The target is DRO01_00775, a UPF0179 family protein from a Thermoproteota archaeon, or possibly one domain of it. Its binding site spans strands and loops, mixing hydrophobic patches with charged side chains, many of them arginines.

Target sequence: MVGAGPERVGGLGRRVVTLIPEGQAKAGYRFLFTGPAEACRRCRLRSVCVENLTEGRVYEVISAIPKKKFPCDLHGGDVVPVEVHIPPIEVAIPKRQAVVGAVLRFRPPGCPSECENRDLCEPPGLKAGDRIKIVEVLPRSLRCPKGEDLAACLVEVQGT

The starting design, an 88-residue minibinder: QYSSAQLRFAARLVVLRALGYINPEQAVELMRKMGFSDEDIEEFEREVEEQKKYYNDPDAREFFREIMEDFLEELEEEYGFKPNKQLQ

Predicted complex (target, then binder):
């Protein structure tokens, strides 16, 4: 990591309140939002539970308000309010592009599903064409069967 | 960079600001007291604007009124904050 200048511009991130099952409502918990279920479309709390999230994004719990419980037809139990953000995502980037502060368009490489690096090359929470900002280059060694010279990076999704 | 407590405070302050319980000047003052940089305070105001669209729904406003009461008490007790008339 280069020590010059700010590496995490906008350190607040995109923070929203949503509702998740009580058993999952702890700081650090991550989930992939796959869109509203059918039952959520008629829920009186849909605007603060599912309509405030972006499909295909990973969210991480910052904190919870477990004393306030709401019944949820989808989960069959109580959900509680949590503050969440979209966390930095670990992704494999060609080393020539792996510069802190750089903004790239994410291009999934389309490699076979058996590749050991699949979850780093095409991580959950990133979509083709996303603008991503490199916030950290990690000290992990990556080996690509196709011979690509890759670095593991933490990236922040830019925009929605 | 920021602690979990700072991030929780900022997230809840976005809600109060978007609901109109505090004005921009009050929000800046509270954010500075919690140790946020001027750059991040500018980002806070952009976040408030982005989130306002989700708080126009009456069910959403009632929900946030309910869950924010404890936080408003914390602001009054620990920071001497007095909320805007919109609480009434």
């Amino acid at each position: 990591m280069v020590g010059a200048g700010p590496e995490r511009v906008g350190g607040l991130g995109r923070r929203v309140v949503t509702l998740i099952p009580e058993g999952q409502a702890k700081a650090g918990y991550r989930f992939l939002f796959t869109g509203p279920a059918e039952a959520c479309r008629r829920c009186r709390l849909r605007s603060v539970c599912v309509e405030n999230l972006t499909e295909g994004r990973v969210y991480e719990v910052i904190s919870a308000i477990p004393k306030k419980k709401f019944p949820c037809d989808l989960h069959g139990g109580d959900v509680v309010p949590v503050e969440v953000h979209i966390p930095p995502i670990e992704v494999a980037i060609p080393k020539r592009q792996a510069v802190v502060g750089a903004v790239l368009r994410f291009r999934p490489p389309g490699c076979p599903s058996e590749c050991e690096n699949r979850d780093l090359c095409e991580p959950p929470g990133l979509k083709a064409g996303d603008r991503i900002k490199i916030v950290e280059v990690l000290p992990r060694s990556l080996r690509c069967p196709k011979g690509e010279d890759l670095a593991a990076c933490l990236v922040e999704v830019q925009g929605t | 960079q920021y602690s979990s407590a700072q991030l929780r405070f900022a997230a809840r302050l976005v809600v109060l600001r978007a609901l109109g319980y505090i004005n921009p000047e009050q929000a800046v003052e509270l954010m500075r007291k919690m140790g946020f940089s001027d750059e991040d305070i500018e980002e806070f105001e952009r976040e408030v604007e982005e989130q306002k669209k989700y708080y126009n729904d009456p069910d959403a406003r009632e929900f946030f009124r309910e869950i924010m009461e404890d936080f408003l008490e914390e602001l009054e007790e620990e920071y001497g904050f007095k909320p805007n008339k919109q609480l009434q």

The structures here are models, so read every effect on binding as a prediction rather than a measurement. Each step alters the incumbent, the best design so far, and is compared with it. Residues belong to the binder unless marked as the target's.

## Step 1: positions 12 and 64

The changes are p.Arg12His and p.Phe64Ile. Arg12 forms a salt bridge with target Glu83, while Phe64 rests on target Val17 and Val48. The design ranks worse, and its placement is uncertain. Losing the positive charge or the aromatic ring could be responsible.

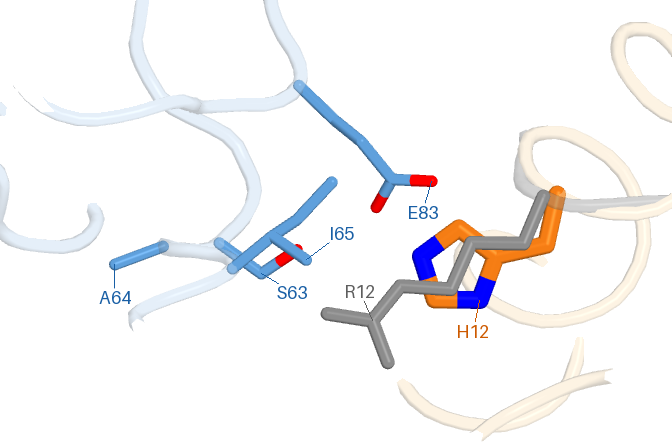
The p.Arg12His change near target Ser63, Ile65 and Glu83, with the old side chain gray, the new one orange and target residues blue. Each close-up shows one of several predicted models, with close polar atoms joined by dashes; the description keeps to bonds found in a majority of the models.

## Step 2: positions 15 and 63

Next come p.Val15Gly and p.Phe63Tyr. Val15 grazes target Val17; Phe63 sits among target Val17, Leu19, Leu45, Val48, Phe70 and Pro81. This pair ranks far lower, with no reliable binding geometry. Glycine may weaken helix 1, or tyrosine's hydroxyl may suit the greasy patch poorly.

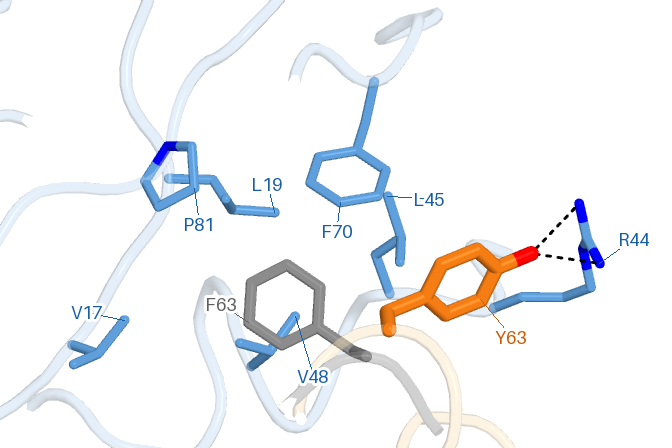
The p.Phe63Tyr change among target Leu19, Leu45, Val48 and Phe70.

## Step 3: position 43

With p.Glu43Gln, an amide replaces an acid that skims target Val9 and Gly11 to Gly13. The ranking holds about level. Gln43 only brushes the same target loop, suggesting that the charge contributes little in this arrangement.

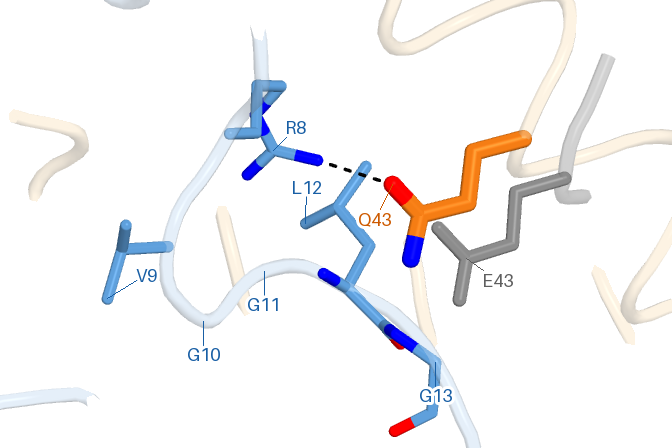
The p.Glu43Gln change beside the target loop from Arg8 to Gly13.

## Step 4: positions 66 and 67

In helix 4, p.Glu66Ser accompanies p.Ile67Val. Glu66 lightly touches target Lys68 and Phe70; Ile67 meets both, plus target Ile65 and Pro81. The design ranks about the same. Ser66 hydrogen-bonds through its backbone to target Lys68, and Val67 keeps target Phe70 and Pro81, which may be enough.

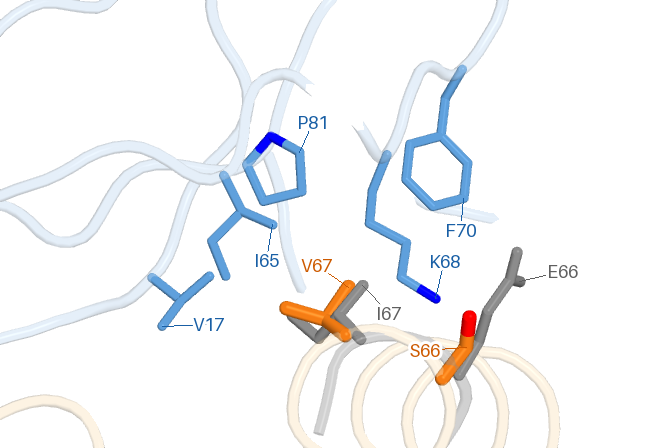
The p.Glu66Ser and p.Ile67Val changes near target Lys68, Phe70 and Pro81.

## Step 5: positions 2 and 36

Two loop residues change through p.Tyr2Gln and p.Phe36Ile. Tyr2 has no lasting target contact, and Phe36 leans on target Leu12. The ranking hardly moves. Neither replacement engages the target steadily, but Ala10 now meets target Leu12, perhaps compensating.

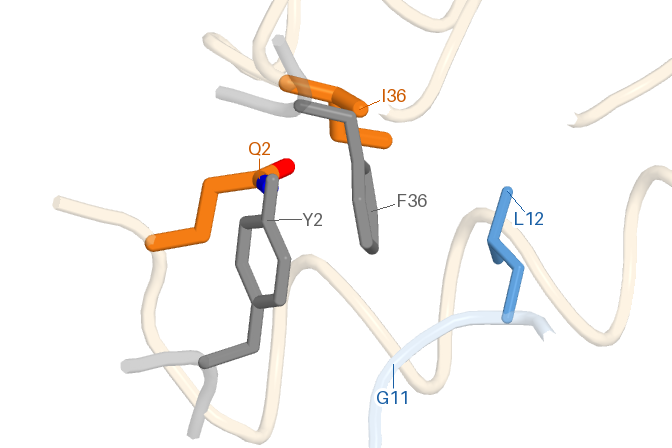
The p.Tyr2Gln and p.Phe36Ile changes near target Gly11 and Leu12.

## Step 6: position 57

The change p.Asp57Glu lengthens a loop residue that hydrogen-bonds to target Ser47. It ranks better and becomes the incumbent. Glu57 merely grazes that serine, so the contacts do not explain the gain.

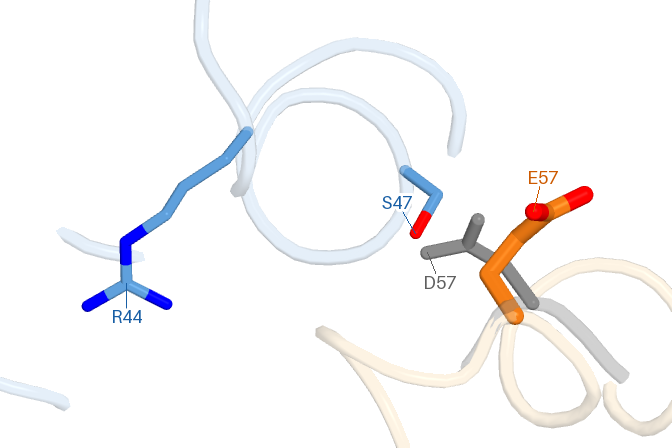
The p.Asp57Glu change near target Arg44 and Ser47.

## Step 7: position 64

On its own, p.Phe64Asn replaces the ring lying against target Val17 and Val48. The result ranks far worse. Asn64 scarcely reaches target Val48, and a new hydrogen bond from Tyr55 to the backbone of target Val17 does not compensate. These valines probably need a large hydrophobic cover, consistent with step 1.

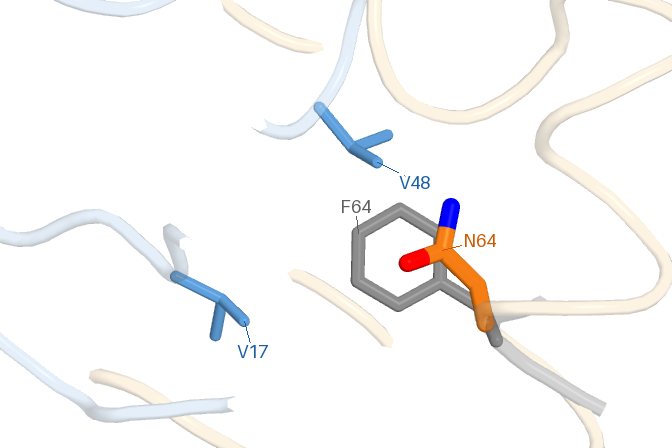
The p.Phe64Asn change opposite target Val17 and Val48.

## Step 8: positions 14 and 60

Here p.Val14Leu joins p.Ala60Glu. Val14 brushes target Arg15, and Ala60 brushes target Ser47 and Val48. The design ranks far lower and cannot be placed with confidence. Both replacements are larger, so crowding at either position is plausible.

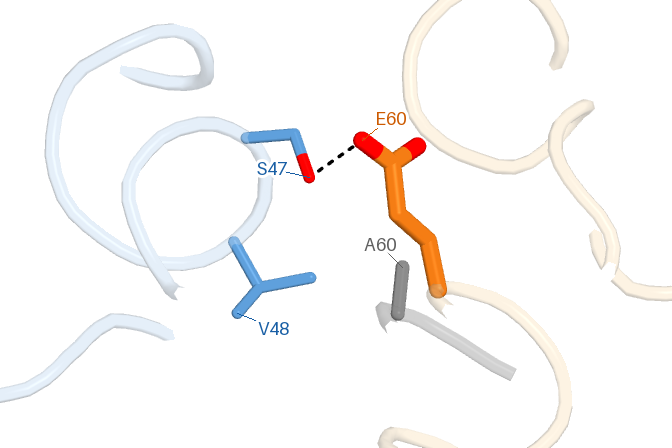
The p.Ala60Glu change near target Ser47 and Val48.

## Step 9: positions 47 and 54

Helix 3 receives p.Glu47Ile and p.Tyr54Phe. Glu47 hydrogen-bonds to the backbone of target Arg15. Tyr54 contacts target Glu51 and Asn52, and its backbone bonds to target Ser47. Together the changes rank worse. Ile47 lies against target Leu12 and Arg14, while Phe54 keeps only target Asn52. The lost hydrogen bonds may outweigh a new salt bridge from Glu43 to target Arg14.

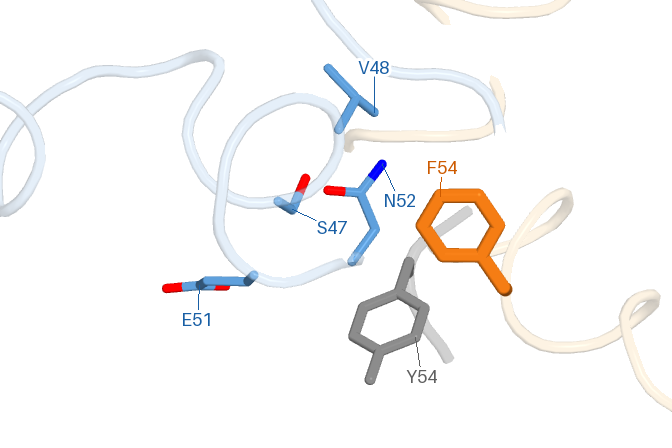
The p.Tyr54Phe change near target Ser47, Glu51 and Asn52.

## Step 10: positions 54 and 60

Now p.Tyr54Ser is paired with p.Ala60Met, replacing the tyrosine beside target Ser47, Glu51 and Asn52 and the alanine near target Val48. The pair ranks far worse. Met60 presses on target Val48, but Ser54 finds no steady partner, and Phe63 loses target Val17. The missing ring or extra bulk could unseat this region.

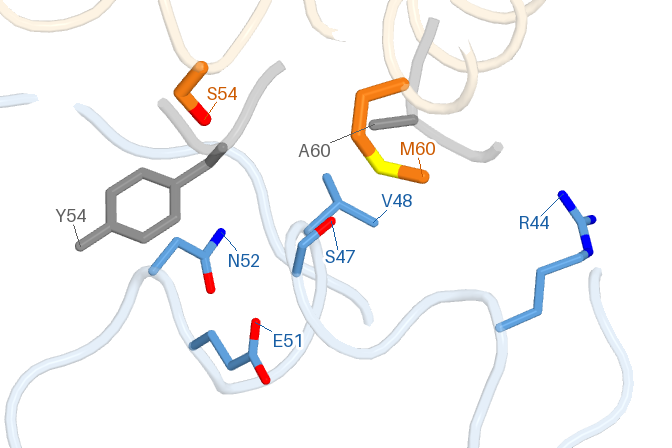
The p.Tyr54Ser and p.Ala60Met changes near target Ser47, Val48, Glu51 and Asn52.

## Step 11: positions 8 and 67

This step combines p.Arg8Ile and p.Ile67Phe. The binder's Arg8 touches target Ser63; Ile67 contacts target Ile65, Lys68, Phe70 and Pro81. It ranks lower. Ile8 adds target Ile62, whereas Phe67 loses target Phe70. The ring may fit awkwardly, though removing the arginine could also matter.

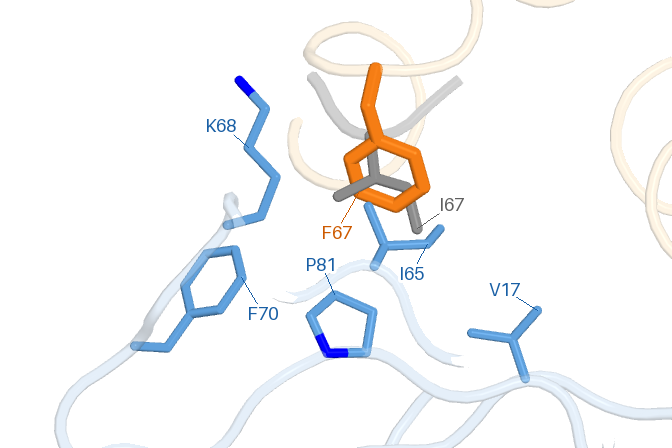
The p.Ile67Phe change near target Ile65, Lys68, Phe70 and Pro81.

## Step 12: positions 14 and 63

The changes p.Val14Trp and p.Phe63Met replace the valine near target Arg15 and the ring in the target's hydrophobic patch. The outcome is a far lower ranking. Trp14 only skims target Arg15 and Val17, Met63 retains just target Leu45 and Phe70, and Arg12 no longer rests against target Glu83. Tryptophan might disturb helix 1, but methionine could share the blame.

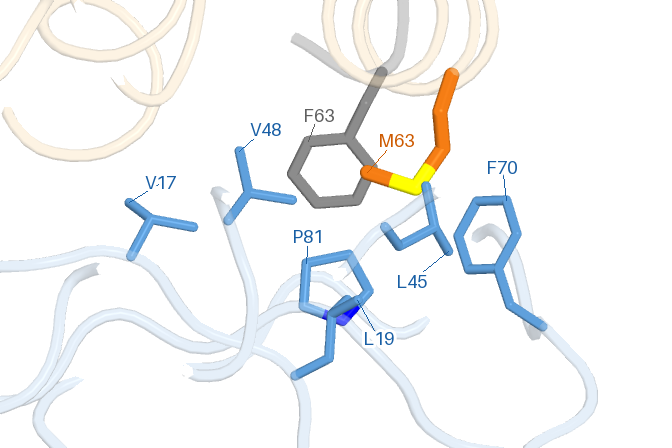
The p.Phe63Met change among target Leu19, Leu45, Val48 and Phe70.

## Step 13: positions 3 and 11

With p.Ser3Arg and p.Ala11Gln, the residues replaced are a serine without steady target contact and an alanine against target Arg15 and Glu83. The design ranks far worse. Gln11 keeps those neighbors, but the binder shifts, and Arg3 lands near the target's Arg8. Charge repulsion, crowding at position 11 or both may be at work.

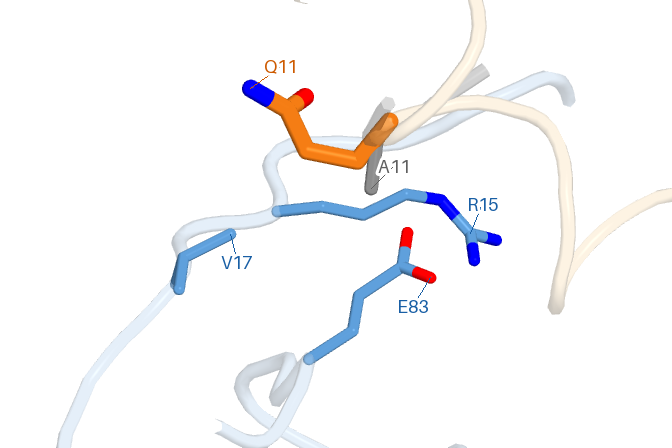
The p.Ala11Gln change near target Arg15, Val17 and Glu83.

## Step 14: positions 44 and 63

Two rings are replaced in p.Phe44Asn and p.Phe63Val. Phe44 grazes target Arg15, while Phe63 spreads across the hydrophobic patch. This design ranks far better and is the new incumbent. Asn44 hydrogen-bonds to target Arg15, and Val63 touches just target Leu45 and Phe70. Elsewhere, Val15 settles against target Val17 and Glu47 forms a salt bridge with target Arg14. A polar partner for the arginine and less bulk may improve the seating, though the two effects cannot be separated.

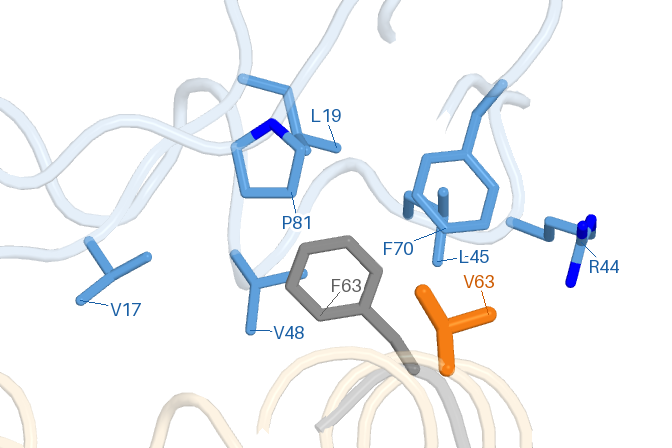
The p.Phe63Val change near target Leu19, Leu45, Val48 and Phe70.

## Step 15: position 63

Alone, p.Val63Met lengthens the side chain touching target Leu45 and Phe70. It ranks worse. Met63 additionally reaches target Leu19 and Val48, but Ile67 loses target Phe70. A compact residue probably lets its neighbors fit better, even though it touches less itself.

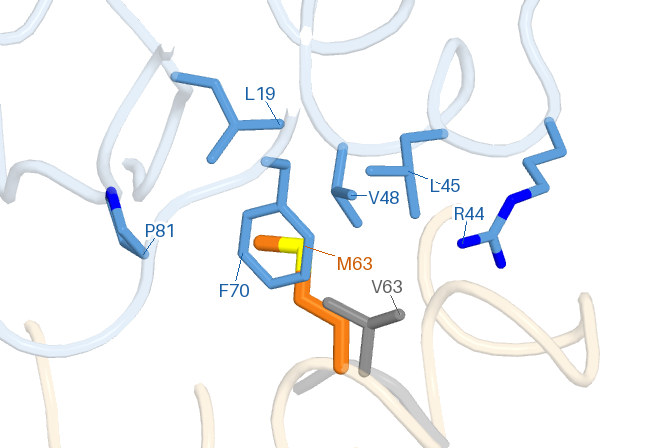
The p.Val63Met change among target Leu19, Leu45, Val48 and Phe70.

## Step 16: positions 2 and 43

Next are p.Tyr2His and p.Glu43Asp. In the incumbent, both old residues touch target Leu12, and Glu43 also forms a salt bridge with target Arg8 and a hydrogen bond to the backbone of target Gly13. The pair ranks higher and takes over as incumbent. His2 hydrogen-bonds to target Arg8 and lies along target Gly11 and Leu12, while Asp43 pairs with target Arg15. Sharing out the arginines this way may help, though neither change is tested alone.

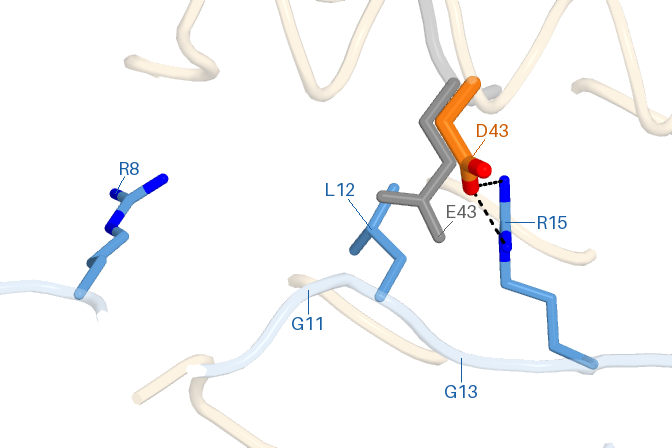
The p.Glu43Asp change near target Arg8, Leu12, Gly13 and Arg15.

## Step 17: positions 44 and 67

Here p.Asn44Tyr comes with p.Ile67Val. Asn44 hydrogen-bonds to target Arg15, and Ile67 rests on target Phe70 and Pro81. The result ranks far lower. Val67 keeps those contacts, but Tyr44 only brushes the arginine, and His2 loses its hydrogen bond to target Arg8. Since Val67 appears tolerable in step 4, tyrosine is the likelier cause.

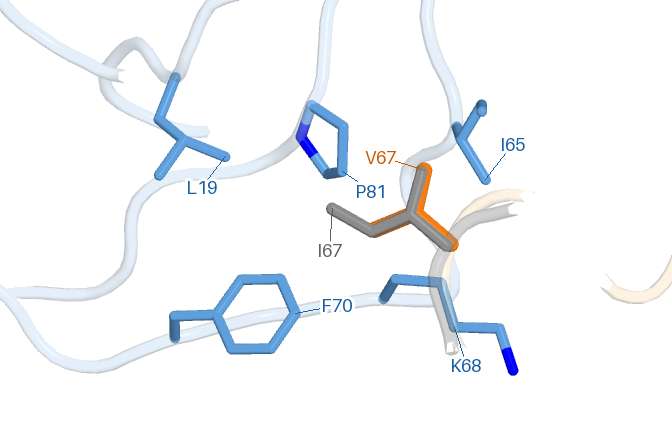
The p.Ile67Val change near target Lys68, Phe70 and Pro81.

## What the predictions favor

The best design comes from step 16 and carries p.Tyr2His, p.Glu43Asp, p.Phe44Asn, p.Asp57Glu and p.Phe63Val. It ranks far higher than the start, with a confidently predicted interface.

Final sequence: QHSSAQLRFAARLVVLRALGYINPEQAVELMRKMGFSDEDIEDNEREVEEQKKYYNEPDAREVFREIMEDFLEELEEEYGFKPNKQLQ

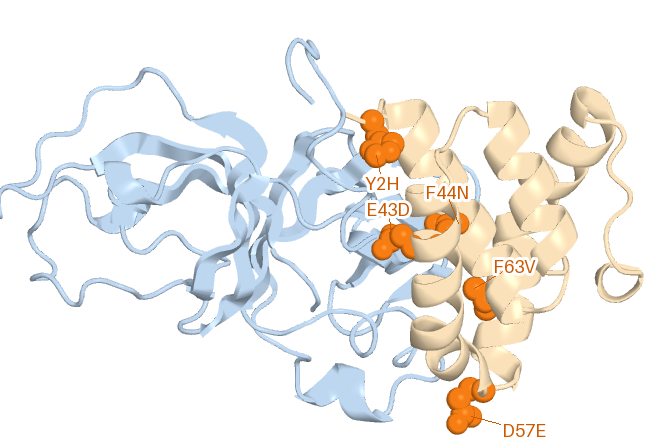
The final complex, with the target pale blue, the binder pale orange and side chains that differ from the start as orange spheres.

The predictions favor polar and acidic partners for the target's arginines: Asp43 and Asn44 for target Arg15, Glu47 for target Arg14, and His2 and Asp40 for target Arg8. Arg12 supplies a positive charge for target Glu83, and Tyr54 lies beside target Asn52. At position 57, glutamate is preferred to aspartate for unclear reasons.

The hydrophobic patch appears to want matched sizes: large Phe64 over target Val17 and Val48, compact Val63 against target Leu45 and Phe70, and a branched aliphatic residue at 67 against target Phe70 and Pro81.

The clearest things to avoid are a small polar residue at 64 and methionine in place of Val63. Paired changes also argue, less firmly, against a ring at 44, extra bulk at 11, 14 or 60, and a positive charge near target Arg8.